Tuning a minibinder against a 4Fe-4S binding protein

The target was a 4Fe-4S binding protein from Chloroflexota, possibly a single domain of it: MKFLAHKQEICDGCRKCEEVCSQLYFKTTDRNYSAIRINNNFNTYHAKKCTQCGECINMCTANAIYRDRNGVVRIDKKLCVGCMGCVGFCTELVMFYNDDQPTPFKCVACGACVKACPKHALEILVSQA

The starting design was a 63-residue minibinder: SLKILIEIYFELEEREANIIRAIRYIKRRHGDKYRYVIERLEKLLREVRREMRMVRELIIRAA

The site centred on the target's Val81 to Leu93, where loops flank a short helix carrying Gly85, Val87, Gly88 and Phe89. The binder laid two helices against it, the first reaching the target's Tyr97 and Asp99, the second its Met59 and Thr61. All structures and outcomes here are model predictions, untested by experiment. Each trial altered the best binder so far, called the working design.

The first trial made R15Q and Y25F in the first helix, where Arg15 rested on the target's Thr91 and Tyr25 on its Met84 and Tyr97. Were the binder to take on both, the predicted result would be a loss of binding. Gln15 shifted to the target's Leu93, and Phe25 kept only Met84. Either lost contact could have mattered.

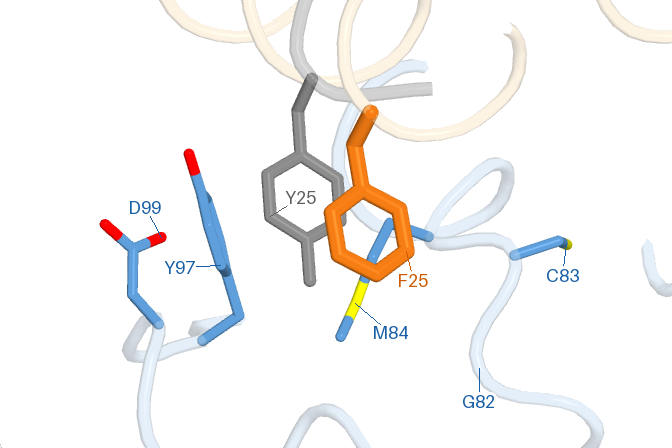
Y25F near the target's Met84 and Tyr97, with the old side chain gray, the new one orange and target residues blue. Here and below, any dashes link polar atoms that lie close in one sampled model; a bond that most other predictions lack is treated as absent in the text.

Next came R40A and L41F in the second helix. Arg40 had touched the target's Met59 and Phe89, hydrogen bonding to the Met59 backbone, while Leu41 lay against Gly88 and Phe89. The modelled complex bound far less tightly than the working design. No reliable pose emerged, leaving the cause unclear.

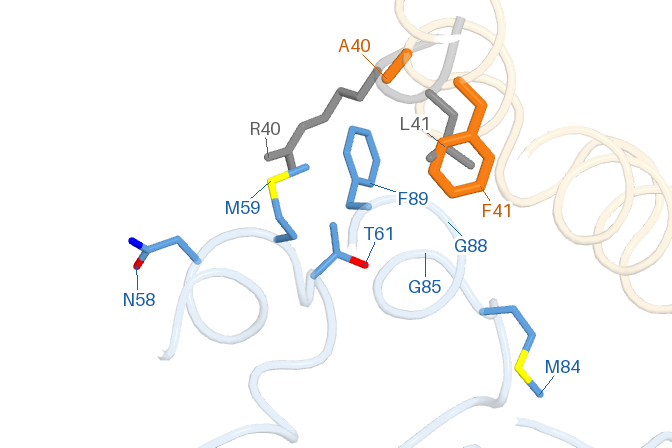
R40A and L41F near the target's Met59, Gly88 and Phe89.

The third trial, E11H, changed a first-helix glutamate that had no steady contact with the target. Relative to the working design, predicted binding improved. His11 hydrogen bonded to the backbone of the target's Thr91, probably because histidine can donate a hydrogen bond to a carbonyl, which a charged glutamate cannot. The substitution was carried forward.

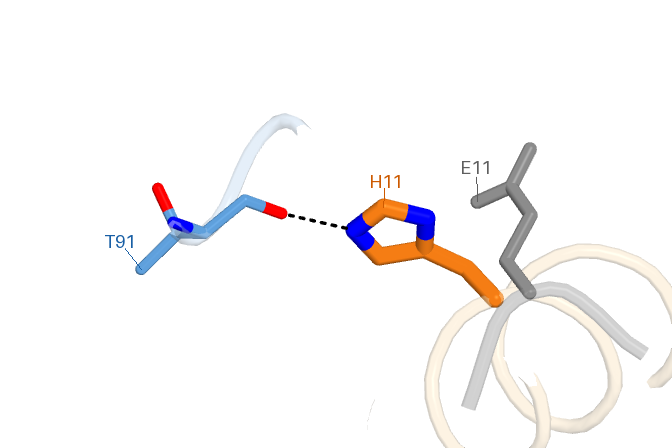
E11H beside the target's Thr91.

H11D and L44D then replaced that histidine and a second-helix leucine resting on the target's Phe89. Engineered into the working design, the pair sharply loosened predicted binding. Asp11 made no lasting contact and Asp44 only grazed Phe89. A carboxylate seemed a poor partner for either a backbone carbonyl or an aromatic face.

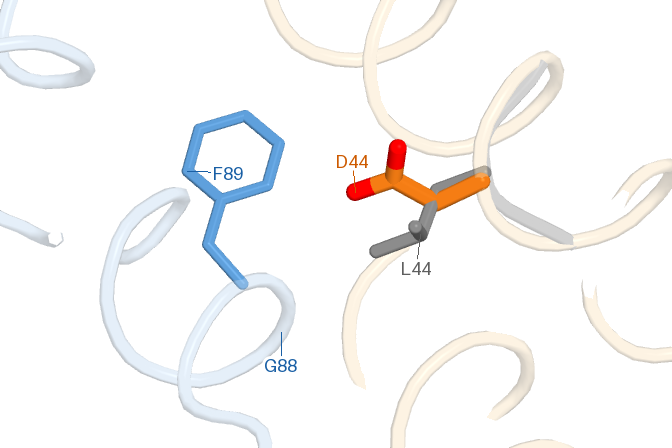
L44D near the target's Gly88 and Phe89.

Y36L swapped out a second-helix tyrosine that leaned on the target's Thr61 and hydrogen bonded to it. With this substitution, the expected result was essentially no change in binding. Leu36 lost touch with the target, suggesting that the Thr61 contact contributed little. The working design kept its tyrosine.

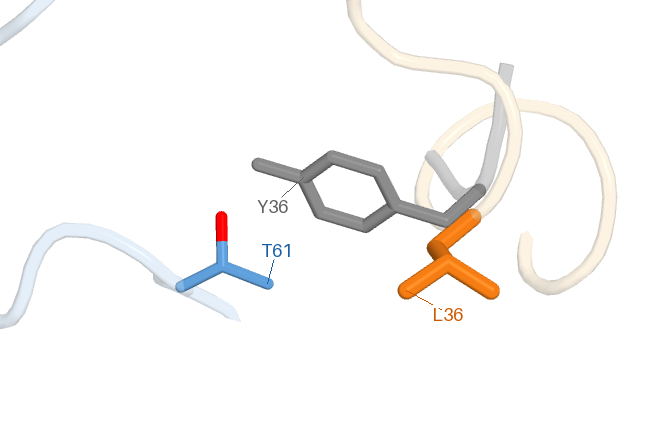
Y36L beside the target's Thr61.

The sixth trial combined A22K with Y25F. In the first helix, Ala22 just brushed the target's Met84 and Gly88, and Tyr25 lay on Met84 and Tyr97. The variant was predicted to bind far less tightly and had no dependable pose. A long, charged lysine may have suited this close, nonpolar spot poorly, though Y25F could have contributed.

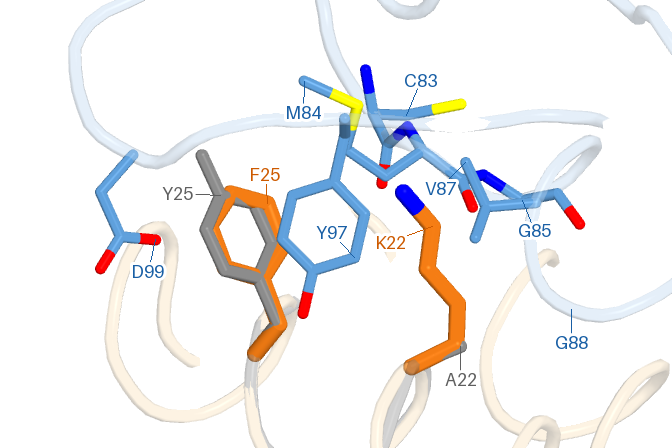
A22K and Y25F, laid onto the earlier design's pose, near the target's Met84, Gly88 and Tyr97.

I26V and L44G shortened a side chain on each helix: Ile26 had sat against the target's Cys83 and Met84, and Leu44 against Phe89. Computed binding deteriorated greatly. Val26 scarcely reached Cys83 and Gly44 held nothing, although the binder's His11 and Arg15 picked up the target's Leu93. Lost packing was a likely cause, and glycine also tends to destabilize helices.

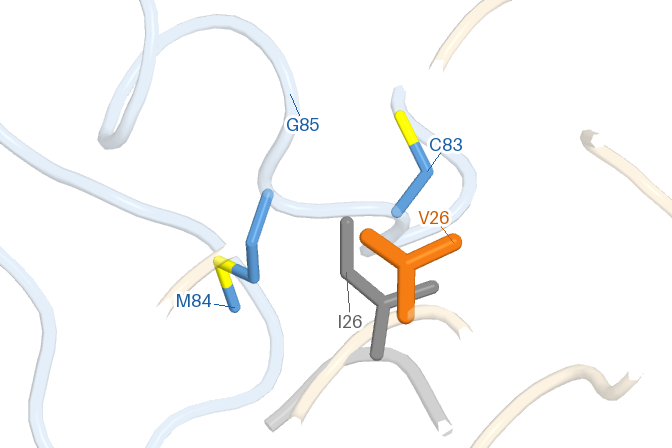
I26V near the target's Cys83, Met84 and Gly85.

R15Q returned alongside Y34E. Arg15 had touched the target's Thr91, while Tyr34, in the loop between the binder's helices, covered the target's Val81 and Cys83. Together they greatly loosened predicted binding, and the model found no convincing pose. Putting a charge against that nonpolar patch may have compounded the loss of arginine.

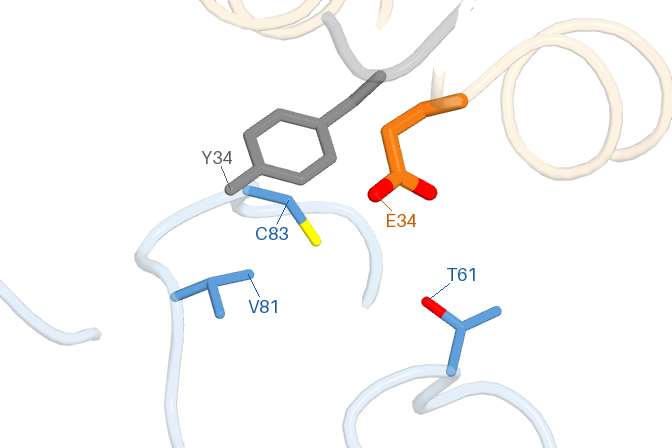
Y34E near the target's Val81 and Cys83.

The ninth trial made R15S alone, replacing the arginine that lay on the target's Thr91. The predicted result was a large loss of binding, with no trustworthy pose. This isolated Arg15 as important, perhaps because its long side chain covered a loop that serine could not reach.

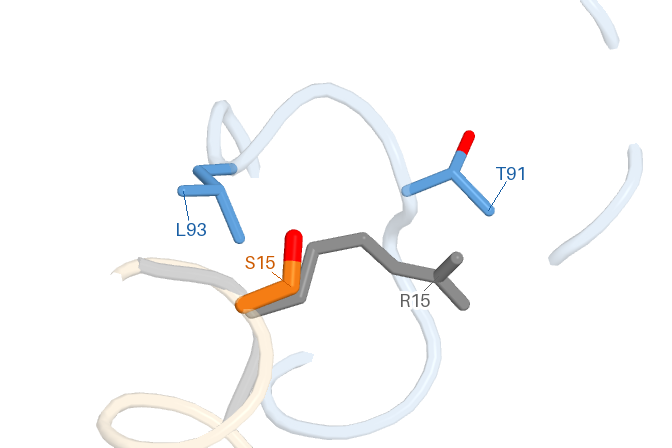
R15S, laid onto the earlier design's pose, near the target's Thr91 and Leu93.

I26N and Y36H came next, replacing the isoleucine on the target's Cys83 and Met84 and the tyrosine bonded to its Thr61. The modelled complex bound more tightly than the working design. Asn26 stayed against Cys83 and hydrogen bonded to its backbone, while His36 kept a bond to Thr61. The binder's Tyr25 and His30 also gained bonds to the target's backbone at Gln101 and Val81, and its Ile19 met Gly88. The added hydrogen bonds plausibly helped, but neither substitution was tested alone. Both were kept.

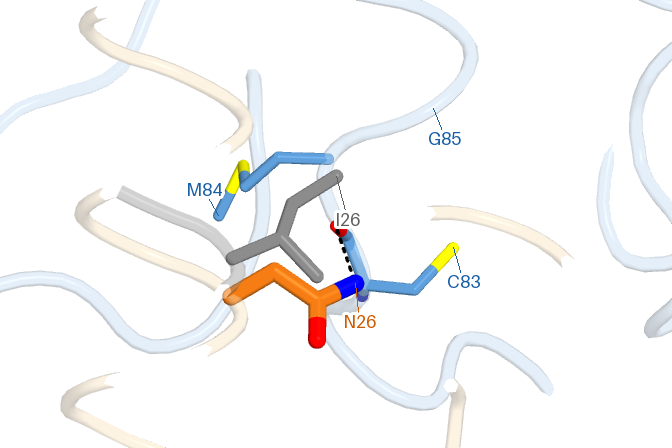
I26N near the target's Cys83, Met84 and Gly85.

The eleventh trial paired R21K with L41F. Arg21, in the first helix, rested on the target's Tyr97, and Leu41 now spanned Gly85, Gly88 and Phe89. Relative to the working design, predicted binding fell steeply. Lys21 still touched Tyr97, but Phe41 traded Phe89 for Met84, and the binder's Lys3 and Glu7 met the target's Phe42. The bulkier ring may have shifted the binder's seating, as glycines let a partner helix come very close.

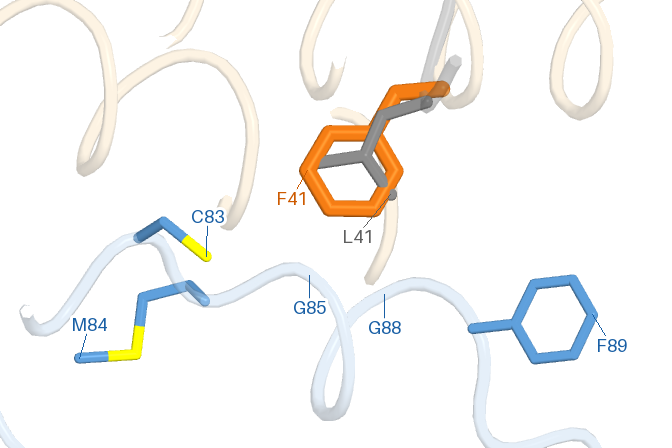
L41F near the target's Met84, Gly85, Gly88 and Phe89.

R15K and N26S altered the arginine now lying across the target's Thr91 and Leu93, and the asparagine bonded to its Cys83. Built into the working design, they loosened predicted binding. Lys15 retained only Leu93, and Ser26 kept the hydrogen bond but lost the packing. Positive charge alone may not have been enough at position 15.

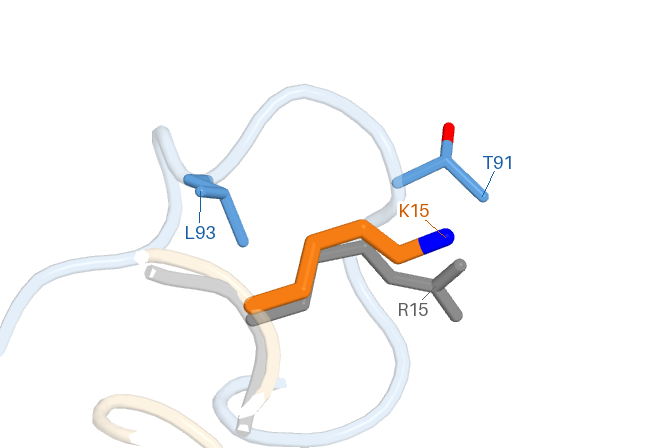
R15K near the target's Thr91 and Leu93.

R29Y and L41V replaced a first-helix arginine, bonded to the backbone of the target's Asp99, and the leucine spanning Gly85, Gly88 and Phe89. The expected result was a loss of binding. Tyr29 found no stable partner, the binder's Tyr25 lost its bond to Gln101, and Val41 touched only Phe89. Valine was perhaps too short to cover the glycines, though either substitution could have been responsible.

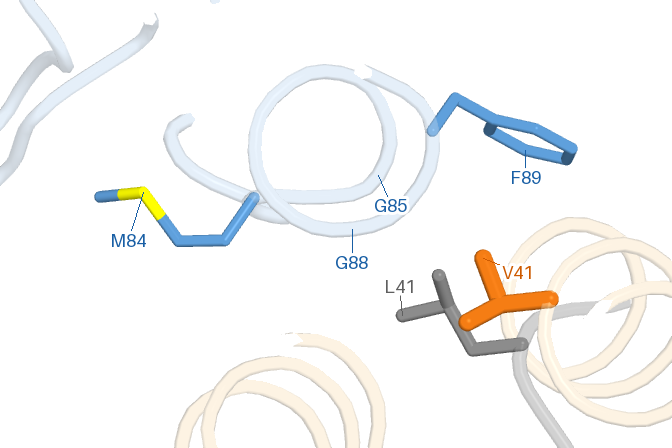
L41V near the target's Gly85, Gly88 and Phe89.

In the fourteenth trial, R29A and L44D removed the arginine at the target's Asp99 and the leucine on its Phe89. The computed complex bound much less tightly. Ala29 lost contact, Asp44 hardly met Phe89, and the binder's Tyr25, Asn26 and His30 each gave up an interaction. Losing the nonpolar cover on Phe89 again seemed costly, although Leu44 was never changed alone.

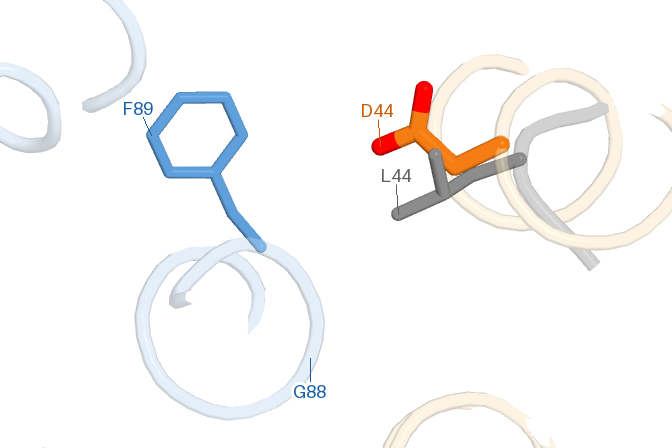
L44D beside the target's Gly88 and Phe89.

A22V and R40I followed. Ala22 only skimmed the target's Cys83, Met84 and Gly88, while Arg40 bonded to the Met59 backbone and touched Phe89. Relative to the working design, predicted binding improved. Val22 nestled against the target's Met84, Val87 and Gly88, whereas Ile40 made no steady contact, and the binder's Ile19, Tyr25 and Asn26 each shed one. Filling a small nonpolar gap was the likeliest explanation, though the pair was not separated. Both were carried forward, so Arg40 was evidently dispensable in this setting.

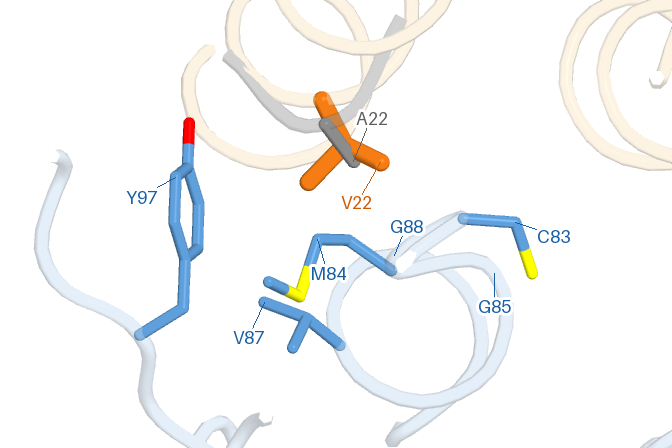
A22V among the target's Met84, Val87 and Gly88.

E14K and Y34F changed a first-helix glutamate touching the target's Leu93 and the loop tyrosine over its Val81 and Cys83. Introduced together, they roughly preserved predicted binding. Lys14 drew back from Leu93 and Phe34 kept both partners, suggesting little reliance on Glu14. Neither was adopted.

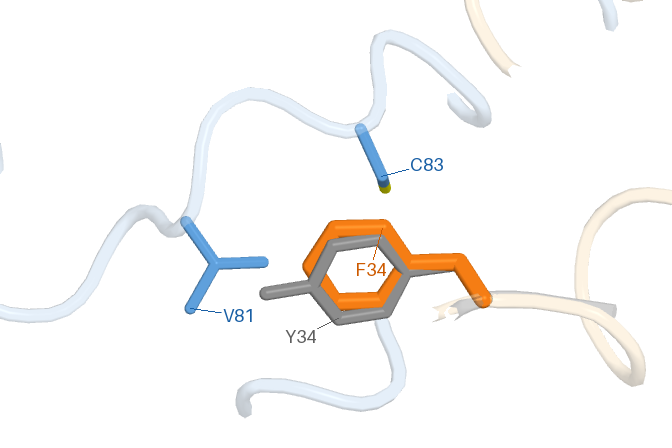
Y34F near the target's Val81 and Cys83.

The seventeenth trial made Y34F alone, removing the hydroxyl from the ring over the target's Val81 and Cys83. The predicted result was no real change in binding. Phe34 made the same contacts, so the ring apparently did the work. Tyr34 stayed.

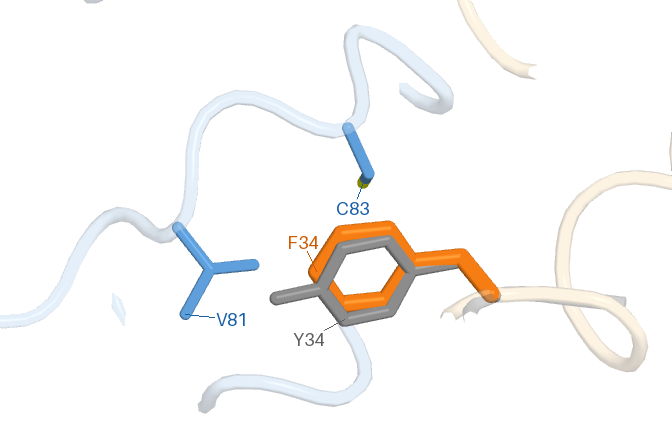
Y34F on its own, beside the target's Val81 and Cys83.

E7S and N18T both lay in the first helix. Glu7 only grazed the target's Asn41, while Asn18 bonded to the Val87 backbone and touched Leu93. The modelled complex bound about as tightly as the working design. Ser7 had no partner, and Thr18 packed against Val87 and Leu93, perhaps offsetting the lost bond. The binder's Ile19 replaced Val22 on the target's Gly88. The pair was not kept.

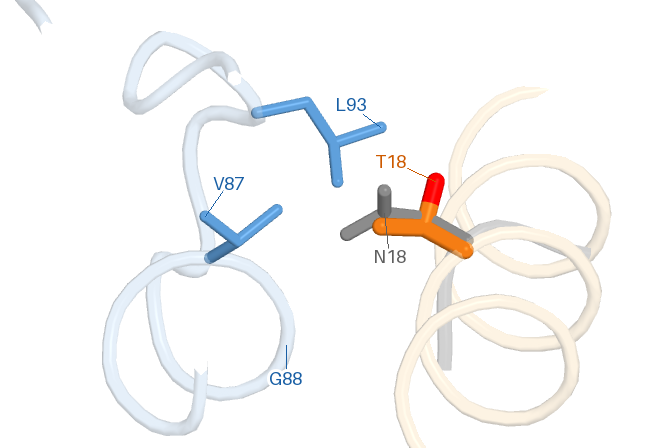
N18T near the target's Val87, Gly88 and Leu93.

N18M replaced the same asparagine, with its bond to the target's Val87 and its contact with Leu93. Predicted binding remained about the same. Met18 lay against both residues, while the binder's Ile19 gained Gly88 and its Glu14 lost Leu93. Packing again seemed able to stand in for the hydrogen bond, and Asn18 stayed.

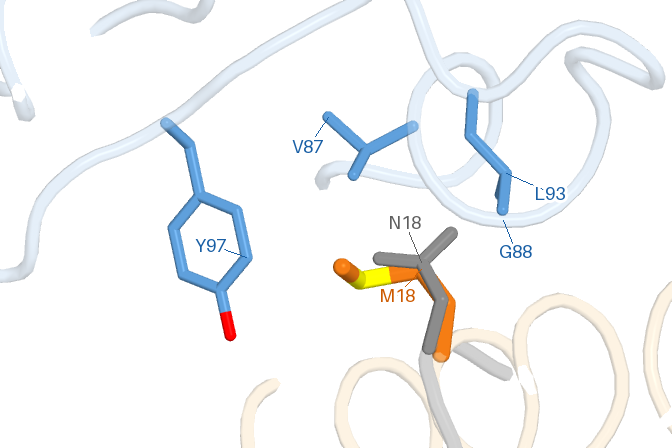
N18M near the target's Val87, Leu93 and Tyr97.

The best design overall carried E11H, A22V, I26N, Y36H and R40I: SLKILIEIYFHLEEREANIIRVIRYNKRRHGDKYRHVIEILEKLLREVRREMRMVRELIIRAA

It was predicted to bind far better than the starting design, with a confidently modelled interface.

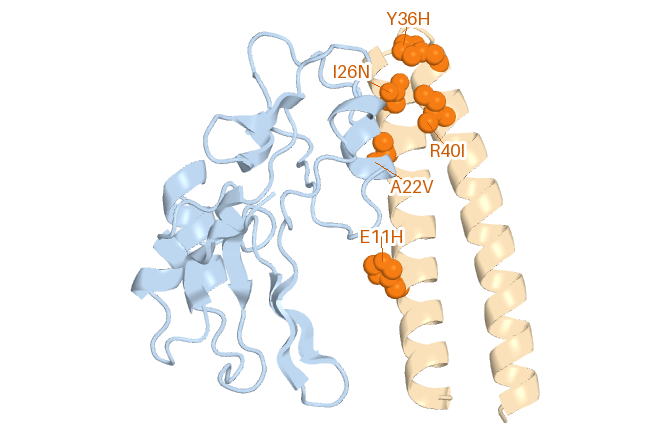
The final complex, with the target pale blue, the binder pale orange and side chains that differ from the start as orange spheres.

For this target, the predictions favored a nonpolar centre edged with hydrogen bonds to its backbone. At the target's Thr91 and Leu93, the clearest evidence supported binder histidine at 11 and arginine at 15. In the centre, the favored design placed valine at 22 against the target's Met84, Val87 and Gly88, tyrosine at 25 on Met84 and Tyr97, and leucines at 41 and 44 over Gly88 and Phe89. Asparagine at 26 and histidine at 30 bonded to the target's backbone at Cys83 and Gly82, and either tyrosine or phenylalanine at 34 could cover Val81 and Cys83. Binder positions 7, 14, 18, 36 and 40 appeared more forgiving.

The predictions argued against shortening Arg15 and, on evidence from paired substitutions, against resizing Leu41, shrinking Leu44, or putting charges at 22, 34 or 44, where the binder faced the target's nonpolar surface.